Reading a nanobody interface on a LigA domain

The surface this nanobody covers is mostly helical, with leucines, alanines and a phenylalanine bordered by polar and charged side chains. It belongs to the target, an extradiol ring-cleavage dioxygenase LigAB LigA subunit domain-containing protein. Every structure and every change in binding described here comes from computation, not experiment.

Target sequence: MSQQAVEQTLGKLLTDESFRERFFTTPRETVSAAGLRLSDIELSALSGLSRSALRSFSASLDPRICRLGPAPQSSPGEQRP

Starting nanobody: QVQLQESGGGLVQAGGSLRLSCAASRSIDSFFATNWYRQPPGMQRELVATIIELDLTRYADSVKGRFTISRDRARNTVYLQMNSLKPEDTGVYYCNAYRALGDTDEGENYWGQGTQVTVSS

In silico complex, binder last:
Amino acid sequence: MSQQAVEQTLGKLLTDESFRERFFTTPRETVSAAGLRLSDIELSALSGLSRSALRSFSASLDPRICRLGPAPQSSPGEQRP
Amino acid sequence: QVQLQESGGGLVQAGGSLRLSCAASRSIDSFFATNWYRQPPGMQRELVATIIELDLTRYADSVKGRFTISRDRARNTVYLQMNSLKPEDTGVYYCNAYRALGDTDEGENYWGQGTQVTVSS
Repeated sequence: MSQQAVEQTLGKLLTDESFRERFFTTPRETVSAAGLRLSDIELSALSGLSRSALRSFSASLDPRICRLGPAPQSSPGEQRP
Repeated sequence: QVQLQESGGGLVQAGGSLRLSCAASRSIDSFFATNWYRQPPGMQRELVATIIELDLTRYADSVKGRFTISRDRARNTVYLQMNSLKPEDTGVYYCNAYRALGDTDEGENYWGQGTQVTVSS
């Protein structure tokens, strides 16, 4: 399933630093070694992502590195993390 | 400065559908990623869906096959279509946009105010 493989690859790119480094060096070998089947279009799209943007976005999602910011300019509320 | 405004929340019966909208005050093409999070009552906020550059999408396992994230660049709006809703989907849904700052490891997160979704059994 193409969407499932795309999601799994993106998940590894966001959470696995070693996978991310290998992917941007040898993308097809990297996804094949992980058992992921991507079409040429899907692999090209993922390979076209900015490495630095992906790394910074990944850091924004990592609970140990990225702090959830205050709710953006909302009214006083009880549910803001 | 970016402002995000969520809409489309409400009360719906289990099995029903809702579509959430997140309207941005600037072009959504400037964001590396736009995300939907949800915060169930008494729990931590969790990532539900992501759409990134080139319309690549990713979903939490709990919503796969039921939720679809999409965007309309002409309207600067990202949508979350929620089908086959369950009581477990109840929570405040937040739109989040991530803008990468050039070729640095830094970026900016923008958050909406949230919209309540309540799914009754």

Residues are numbered sequentially along each chain, not by an antibody scheme. Each candidate is made from the current lead, initially the starting nanobody, and compared with it.

The binder's Leu56, in CDR2, rests against target Leu46 and Leu49. What is your call on leucine 56 to phenylalanine: keep, cut or indifferent? Indifferent; predicted binding is flat, and the lead stays. The ring adds target Val6 and Ala45, but the binder shifts, trading contacts elsewhere. Gains and losses may cancel.

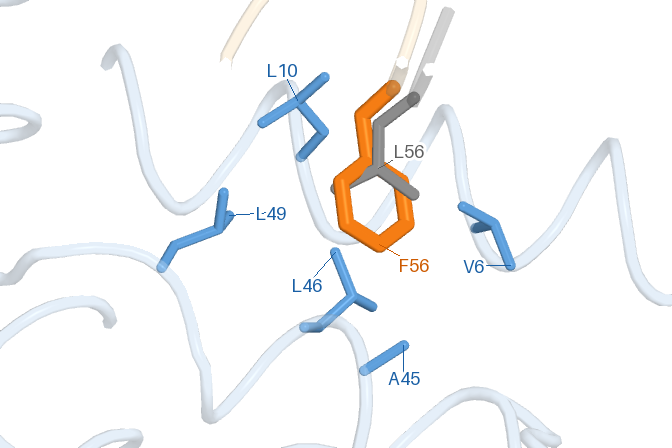
Leucine 56 to phenylalanine near target Val6, Leu10, Ala45, Leu46 and Leu49, with the old side chain gray, the new one orange and target residues blue. Only one of the repeated predictions is pictured each time, with dashes for its possible hydrogen bonds; the discussion ignores those that don't recur across predictions.

Binder Thr57 hydrogen-bonds to target Gln3, including through its backbone, while Glu106 in CDR3 grazes target Ser56. Is threonine 57 to lysine, with glutamate 106 to serine, bad news for binding? No, the prediction is neutral, and neither mutation is kept. Lys57 only brushes target Gln3, Glu7 and Leu10, and Ser106 stays marginal. The lost hydrogen bonds seem dispensable, though the pairing could hide offsetting effects.

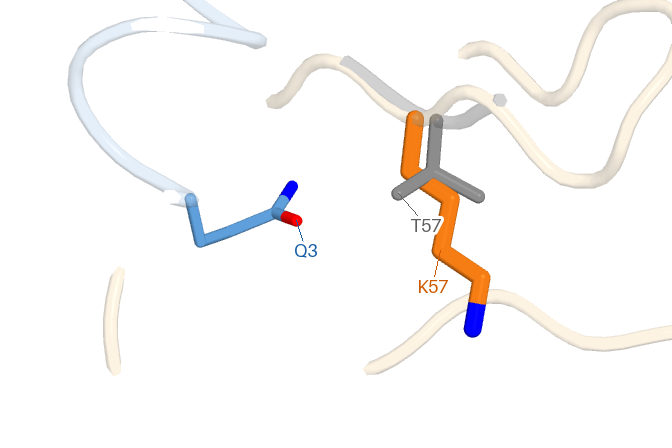
Threonine 57 to lysine beside target Gln3.

Would you expect leucine 56 to isoleucine, at the binder's contact with target Leu46 and Leu49, to help it engage? No, modelled engagement seems unaffected, so leucine stays. Isoleucine holds both neighbours and adds target Ala45 as the pose adjusts. An equally large hydrophobic side chain apparently does the same job.

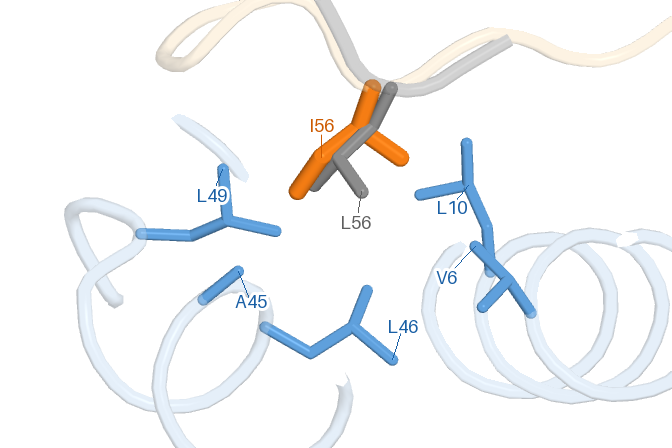
Leucine 56 to isoleucine among target Val6, Leu10, Ala45, Leu46 and Leu49.

Binder Arg58, in CDR2, lies along target Glu7, Leu10 and Gly11. Should arginine 58 to lysine be kept, cut or shrugged off? Shrugged off; computed binding is level, and the lead is unchanged. Lysine retains only the Gly11 contact. Preserving the positive charge may be enough, but the contacts do not explain why the loss costs so little.

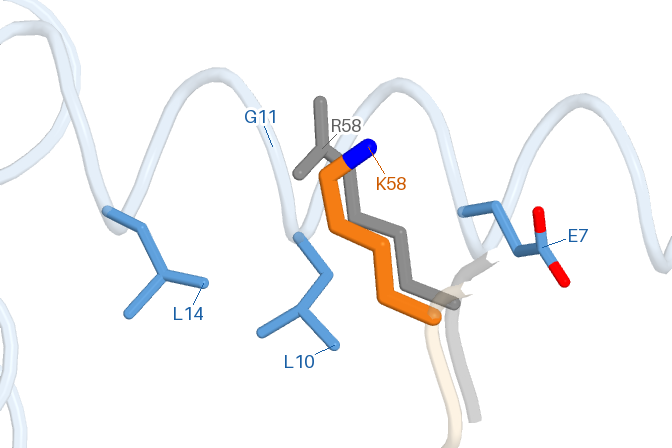
Arginine 58 to lysine near target Glu7, Leu10, Gly11 and Leu14.

In CDR1, binder Phe32 nestles against target Leu49, Ala53, Leu54 and Phe57. Does phenylalanine 32 to methionine spell trouble? Yes, predicted binding suffers badly, and the candidate is dropped. No reliable bound arrangement emerges. Methionine is hydrophobic too, but a flexible chain probably cannot replace a broad, rigid ring here.

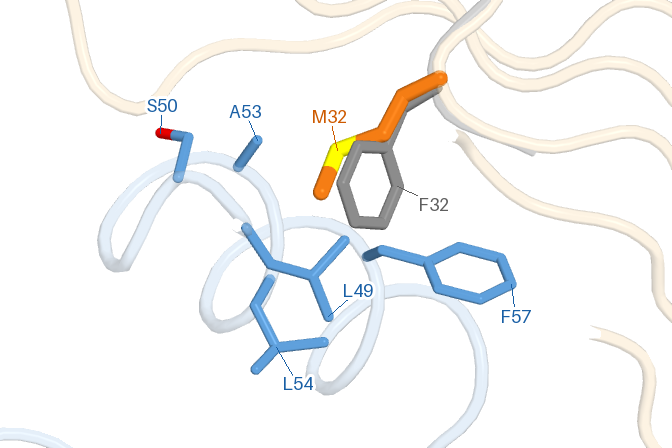
Phenylalanine 32 to methionine, laid onto the earlier pose, with target Leu49, Ser50, Ala53, Leu54 and Phe57.

The binder's Leu54, in CDR2, touches target Ala45, and its Leu56 meets target Leu46 and Leu49. Would leucine 54 to methionine, with leucine 56 to glutamine, help engagement? No, the pair is predicted to hinder it greatly and is discarded. The complex cannot be modelled with confidence. A polar amide among leucines is a plausible cause, but neither mutation is tested alone.

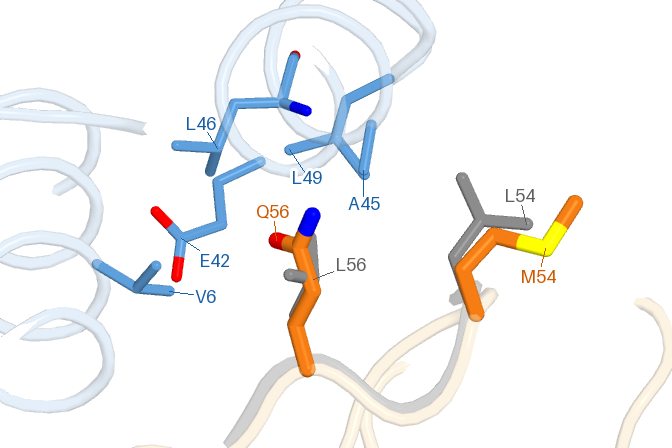
Leucine 54 to methionine and leucine 56 to glutamine, laid onto the earlier pose, near target Val6, Glu42, Ala45, Leu46 and Leu49.

Binder Tyr59, in CDR2, makes only glancing contact with target Glu7. How would you call tyrosine 59 to arginine? Keep; predicted binding improves, and this becomes the current lead. In a shifted pose, Arg59 forms a salt bridge and a backbone hydrogen bond with Glu7. A long, positive side chain likely suits this acidic spot.

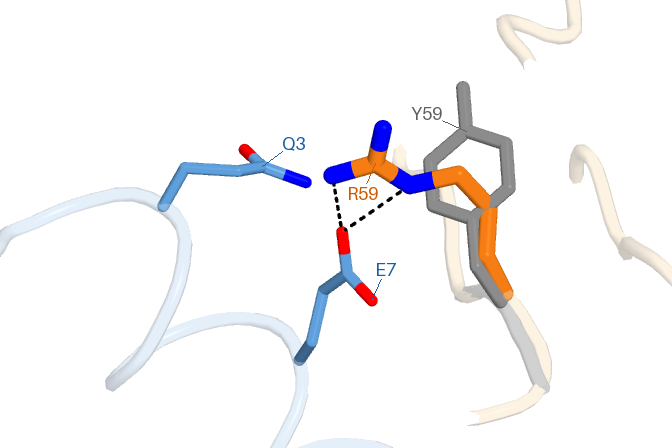
Tyrosine 59 to arginine near target Gln3 and Glu7, with the old binder laid onto the new pose.

In this lead, binder Leu56 contacts target Ala45 as well as Leu46 and Leu49. Is leucine 56 to valine bad news? Yes, computed binding falls sharply, and leucine remains. The candidate has no dependable pose. Since isoleucine and phenylalanine were tolerated earlier, valine is probably just too short to fill the space.

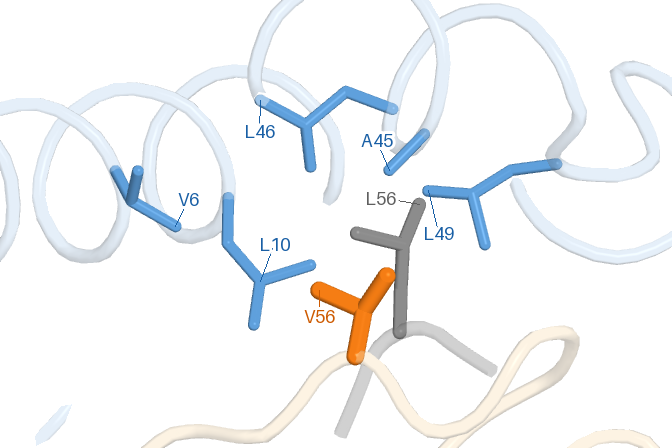
Leucine 56 to valine among target Val6, Leu10, Ala45, Leu46 and Leu49.

Would you expect leucine 56 to glycine to help the binder at that same patch of target Ala45, Leu46 and Leu49? No, it should hinder engagement severely, and it is set aside. Again the placement is uncertain. Glycine removes the side chain and loosens the backbone, likely leaving the patch uncovered.

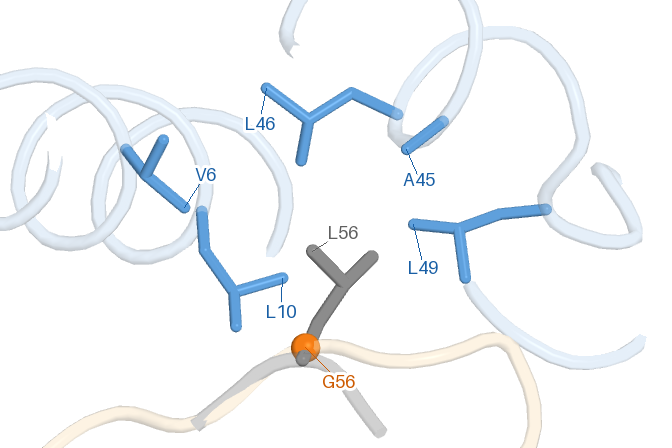
Leucine 56 to glycine, laid onto the earlier pose, with target Val6, Leu10, Ala45, Leu46 and Leu49.

Binder Ala33, in CDR1, sits against target Phe57. Is alanine 33 to isoleucine one to keep, one to cut or neither? Cut; predicted binding is far worse, with no convincing model of the complex. Binder Phe32, Asn35, Thr50 and Tyr98 also surround that target ring, so there may be no room for a branched side chain.

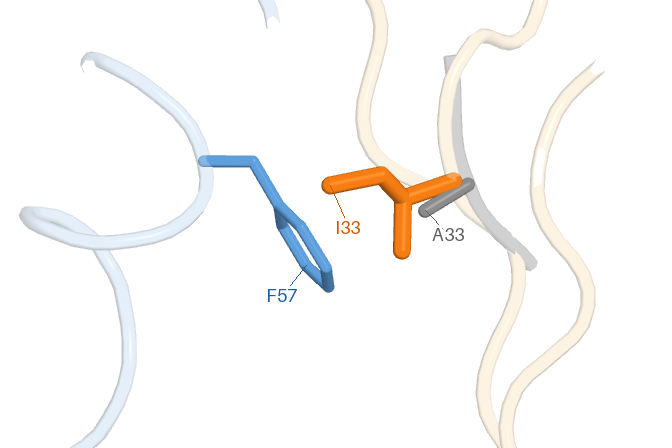
Alanine 33 to isoleucine, laid onto the earlier pose, beside target Phe57.

Back in CDR2, binder Thr57 still hydrogen-bonds to target Gln3. Does threonine 57 to tyrosine hurt? No, it is good news: predicted binding rises, and the candidate takes over as the current lead. Tyr57 keeps the backbone hydrogen bond and lies against target Gln3 and Glu7. Its ring probably offers a broad contact surface that neither threonine nor lysine supplies.

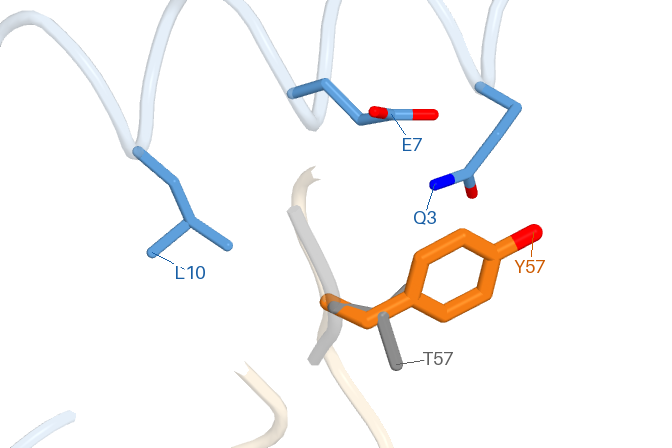
Threonine 57 to tyrosine near target Gln3, Glu7 and Leu10.

Binder Ala100, in CDR3, touches target Ala53. Would alanine 100 to phenylalanine strengthen engagement? No, it seems unaffected in the prediction, and alanine stays. The ring reaches target Ser52 and Ser56 as well as Ala53. There appears to be room, but small polar serines may offer an aromatic ring little reward.

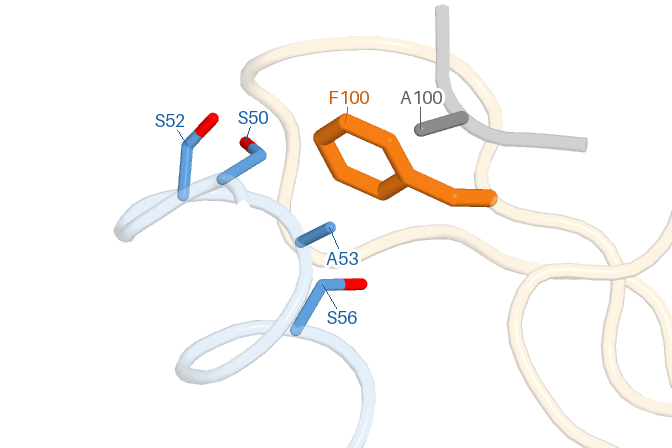
Alanine 100 to phenylalanine near target Ser50, Ser52, Ala53 and Ser56.

Binder Glu106 only skims target Ser56. What is your verdict on glutamate 106 to aspartate? Indifferent; modelled binding is flat, and the lead holds. Aspartate skims Ser56 too. Shortening a peripheral side chain while keeping its charge presumably changes little.

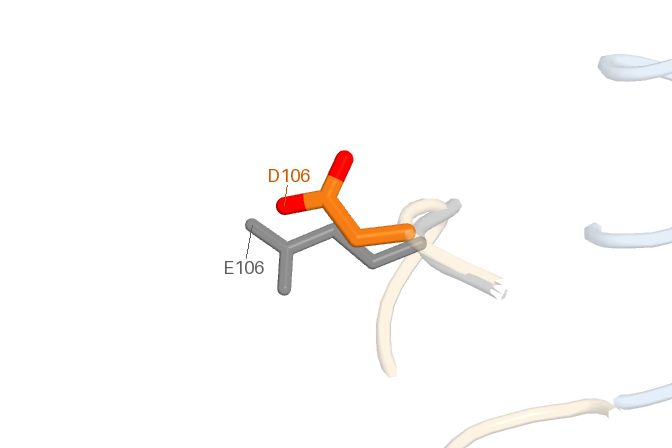
Glutamate 106 to aspartate, with the old binder laid onto the new pose and no target residue close enough to draw.

In the current lead, binder Phe32 rests on target Ala53, Leu54 and Phe57. Is phenylalanine 32 to aspartate bad for binding? Yes, predicted binding suffers heavily, and the mutation is rejected. No trustworthy pose is found. Beyond removing the ring, it would put a charge against a nonpolar surface, where shedding water is costly.

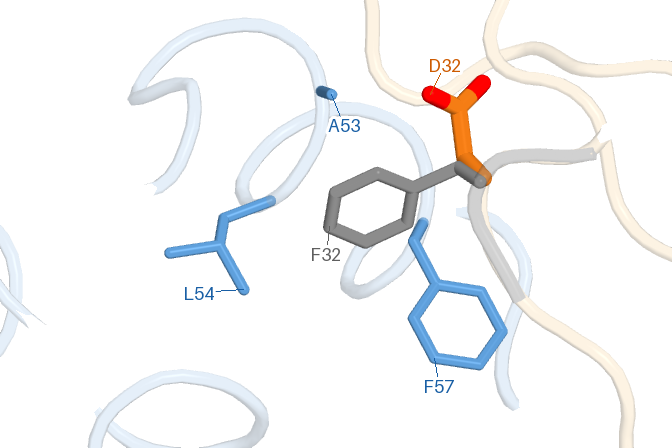
Phenylalanine 32 to aspartate, laid onto the earlier pose, with target Ala53, Leu54 and Phe57.

Binder Phe32 covers that same patch, and Arg59 holds its salt bridge to target Glu7. Would you expect phenylalanine 32 to leucine, with arginine 59 to glycine, to help? No, the pair should hinder engagement greatly, so the lead stands. Leu32 keeps target Ala53 and Phe57 but misses Leu54. Gly59 retains the backbone hydrogen bond without the salt bridge, and binder Tyr57 slips off Glu7. Both sites look weakened, so the blame cannot be divided.

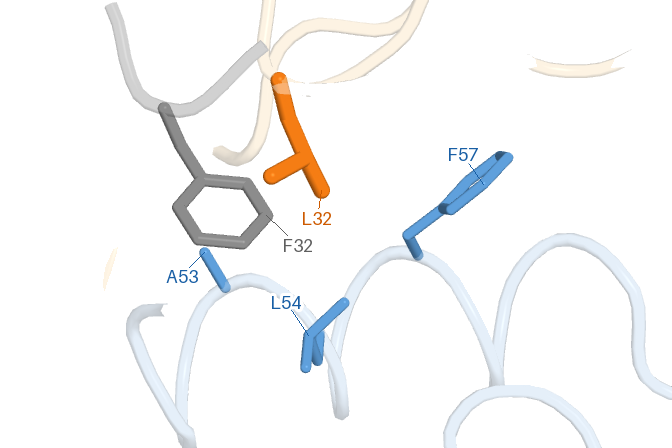
Phenylalanine 32 to leucine beside target Ala53, Leu54 and Phe57.

Binder Ile52, in CDR2, contacts target Leu10 and Leu49, while Asp105, in CDR3, forms a salt bridge with target Arg55. Keep, cut or indifferent on isoleucine 52 to phenylalanine with aspartate 105 to tyrosine? Keep; predicted binding improves, giving a new lead. Phe52 meets target Leu10, Leu14 and Phe57, and Tyr105 trades the salt bridge for packing against Arg55 and Ala59. Binder Arg58 also gains a hydrogen bond to the backbone of target Glu7. Better coverage by the rings may explain the gain, but neither mutation can be credited alone.

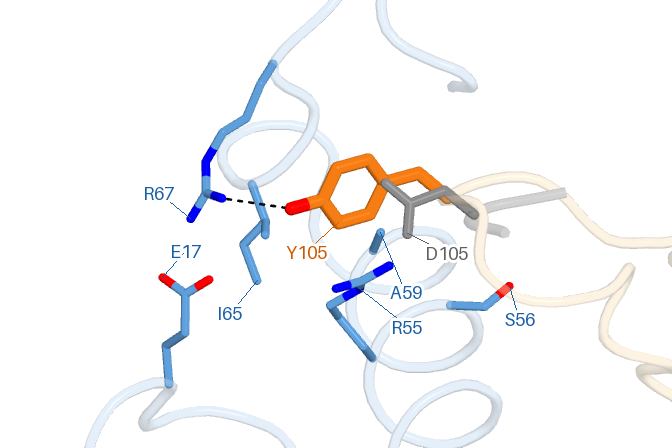
Aspartate 105 to tyrosine near target Glu17, Arg55, Ser56, Ala59, Ile65 and Arg67, with the old binder laid onto the new pose.

That candidate is the best overall, carrying Phe52, Tyr57, Arg59 and Tyr105. It is predicted to bind far better than the starting nanobody, and its interface is modelled with confidence.

Final nanobody: QVQLQESGGGLVQAGGSLRLSCAASRSIDSFFATNWYRQPPGMQRELVATIFELDLYRRADSVKGRFTISRDRARNTVYLQMNSLKPEDTGVYYCNAYRALGDTYEGENYWGQGTQVTVSS

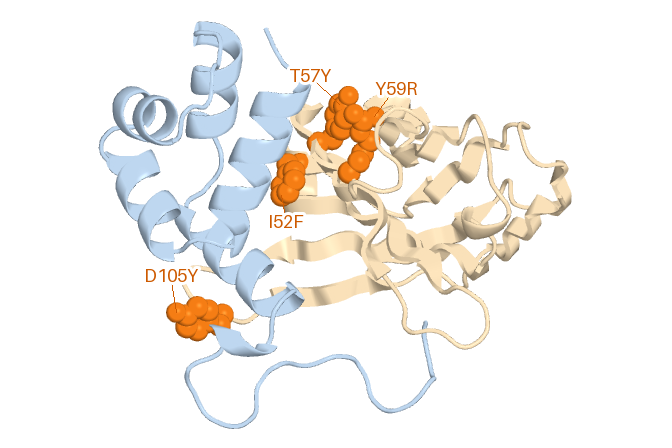
The whole final complex, with the target pale blue, the binder pale orange and side chains that differ from the start as orange spheres.

What does this target want from a binder? The predictions favor a close hydrophobic fit around target Phe57 and the nearby leucines. That means an aromatic ring at binder position 32, a small residue at 33, and a hydrophobic side chain at least as large as leucine at 56. Binder Tyr98, never varied, also contacts Phe57 and hydrogen-bonds to target Ser56.

Near target Gln3 and Glu7, the predictions favor tyrosine at binder position 57 and arginine at 59, with either arginine or lysine tolerated at 58. Phenylalanine at 52 and tyrosine at 105 are favored as a pair, while the mutations tried at 100 and 106 make little difference. The things to avoid, by these predictions, are replacing the ring at 32, crowding 33 and shrinking 56, and possibly making 56 polar or giving up the salt bridge at 59.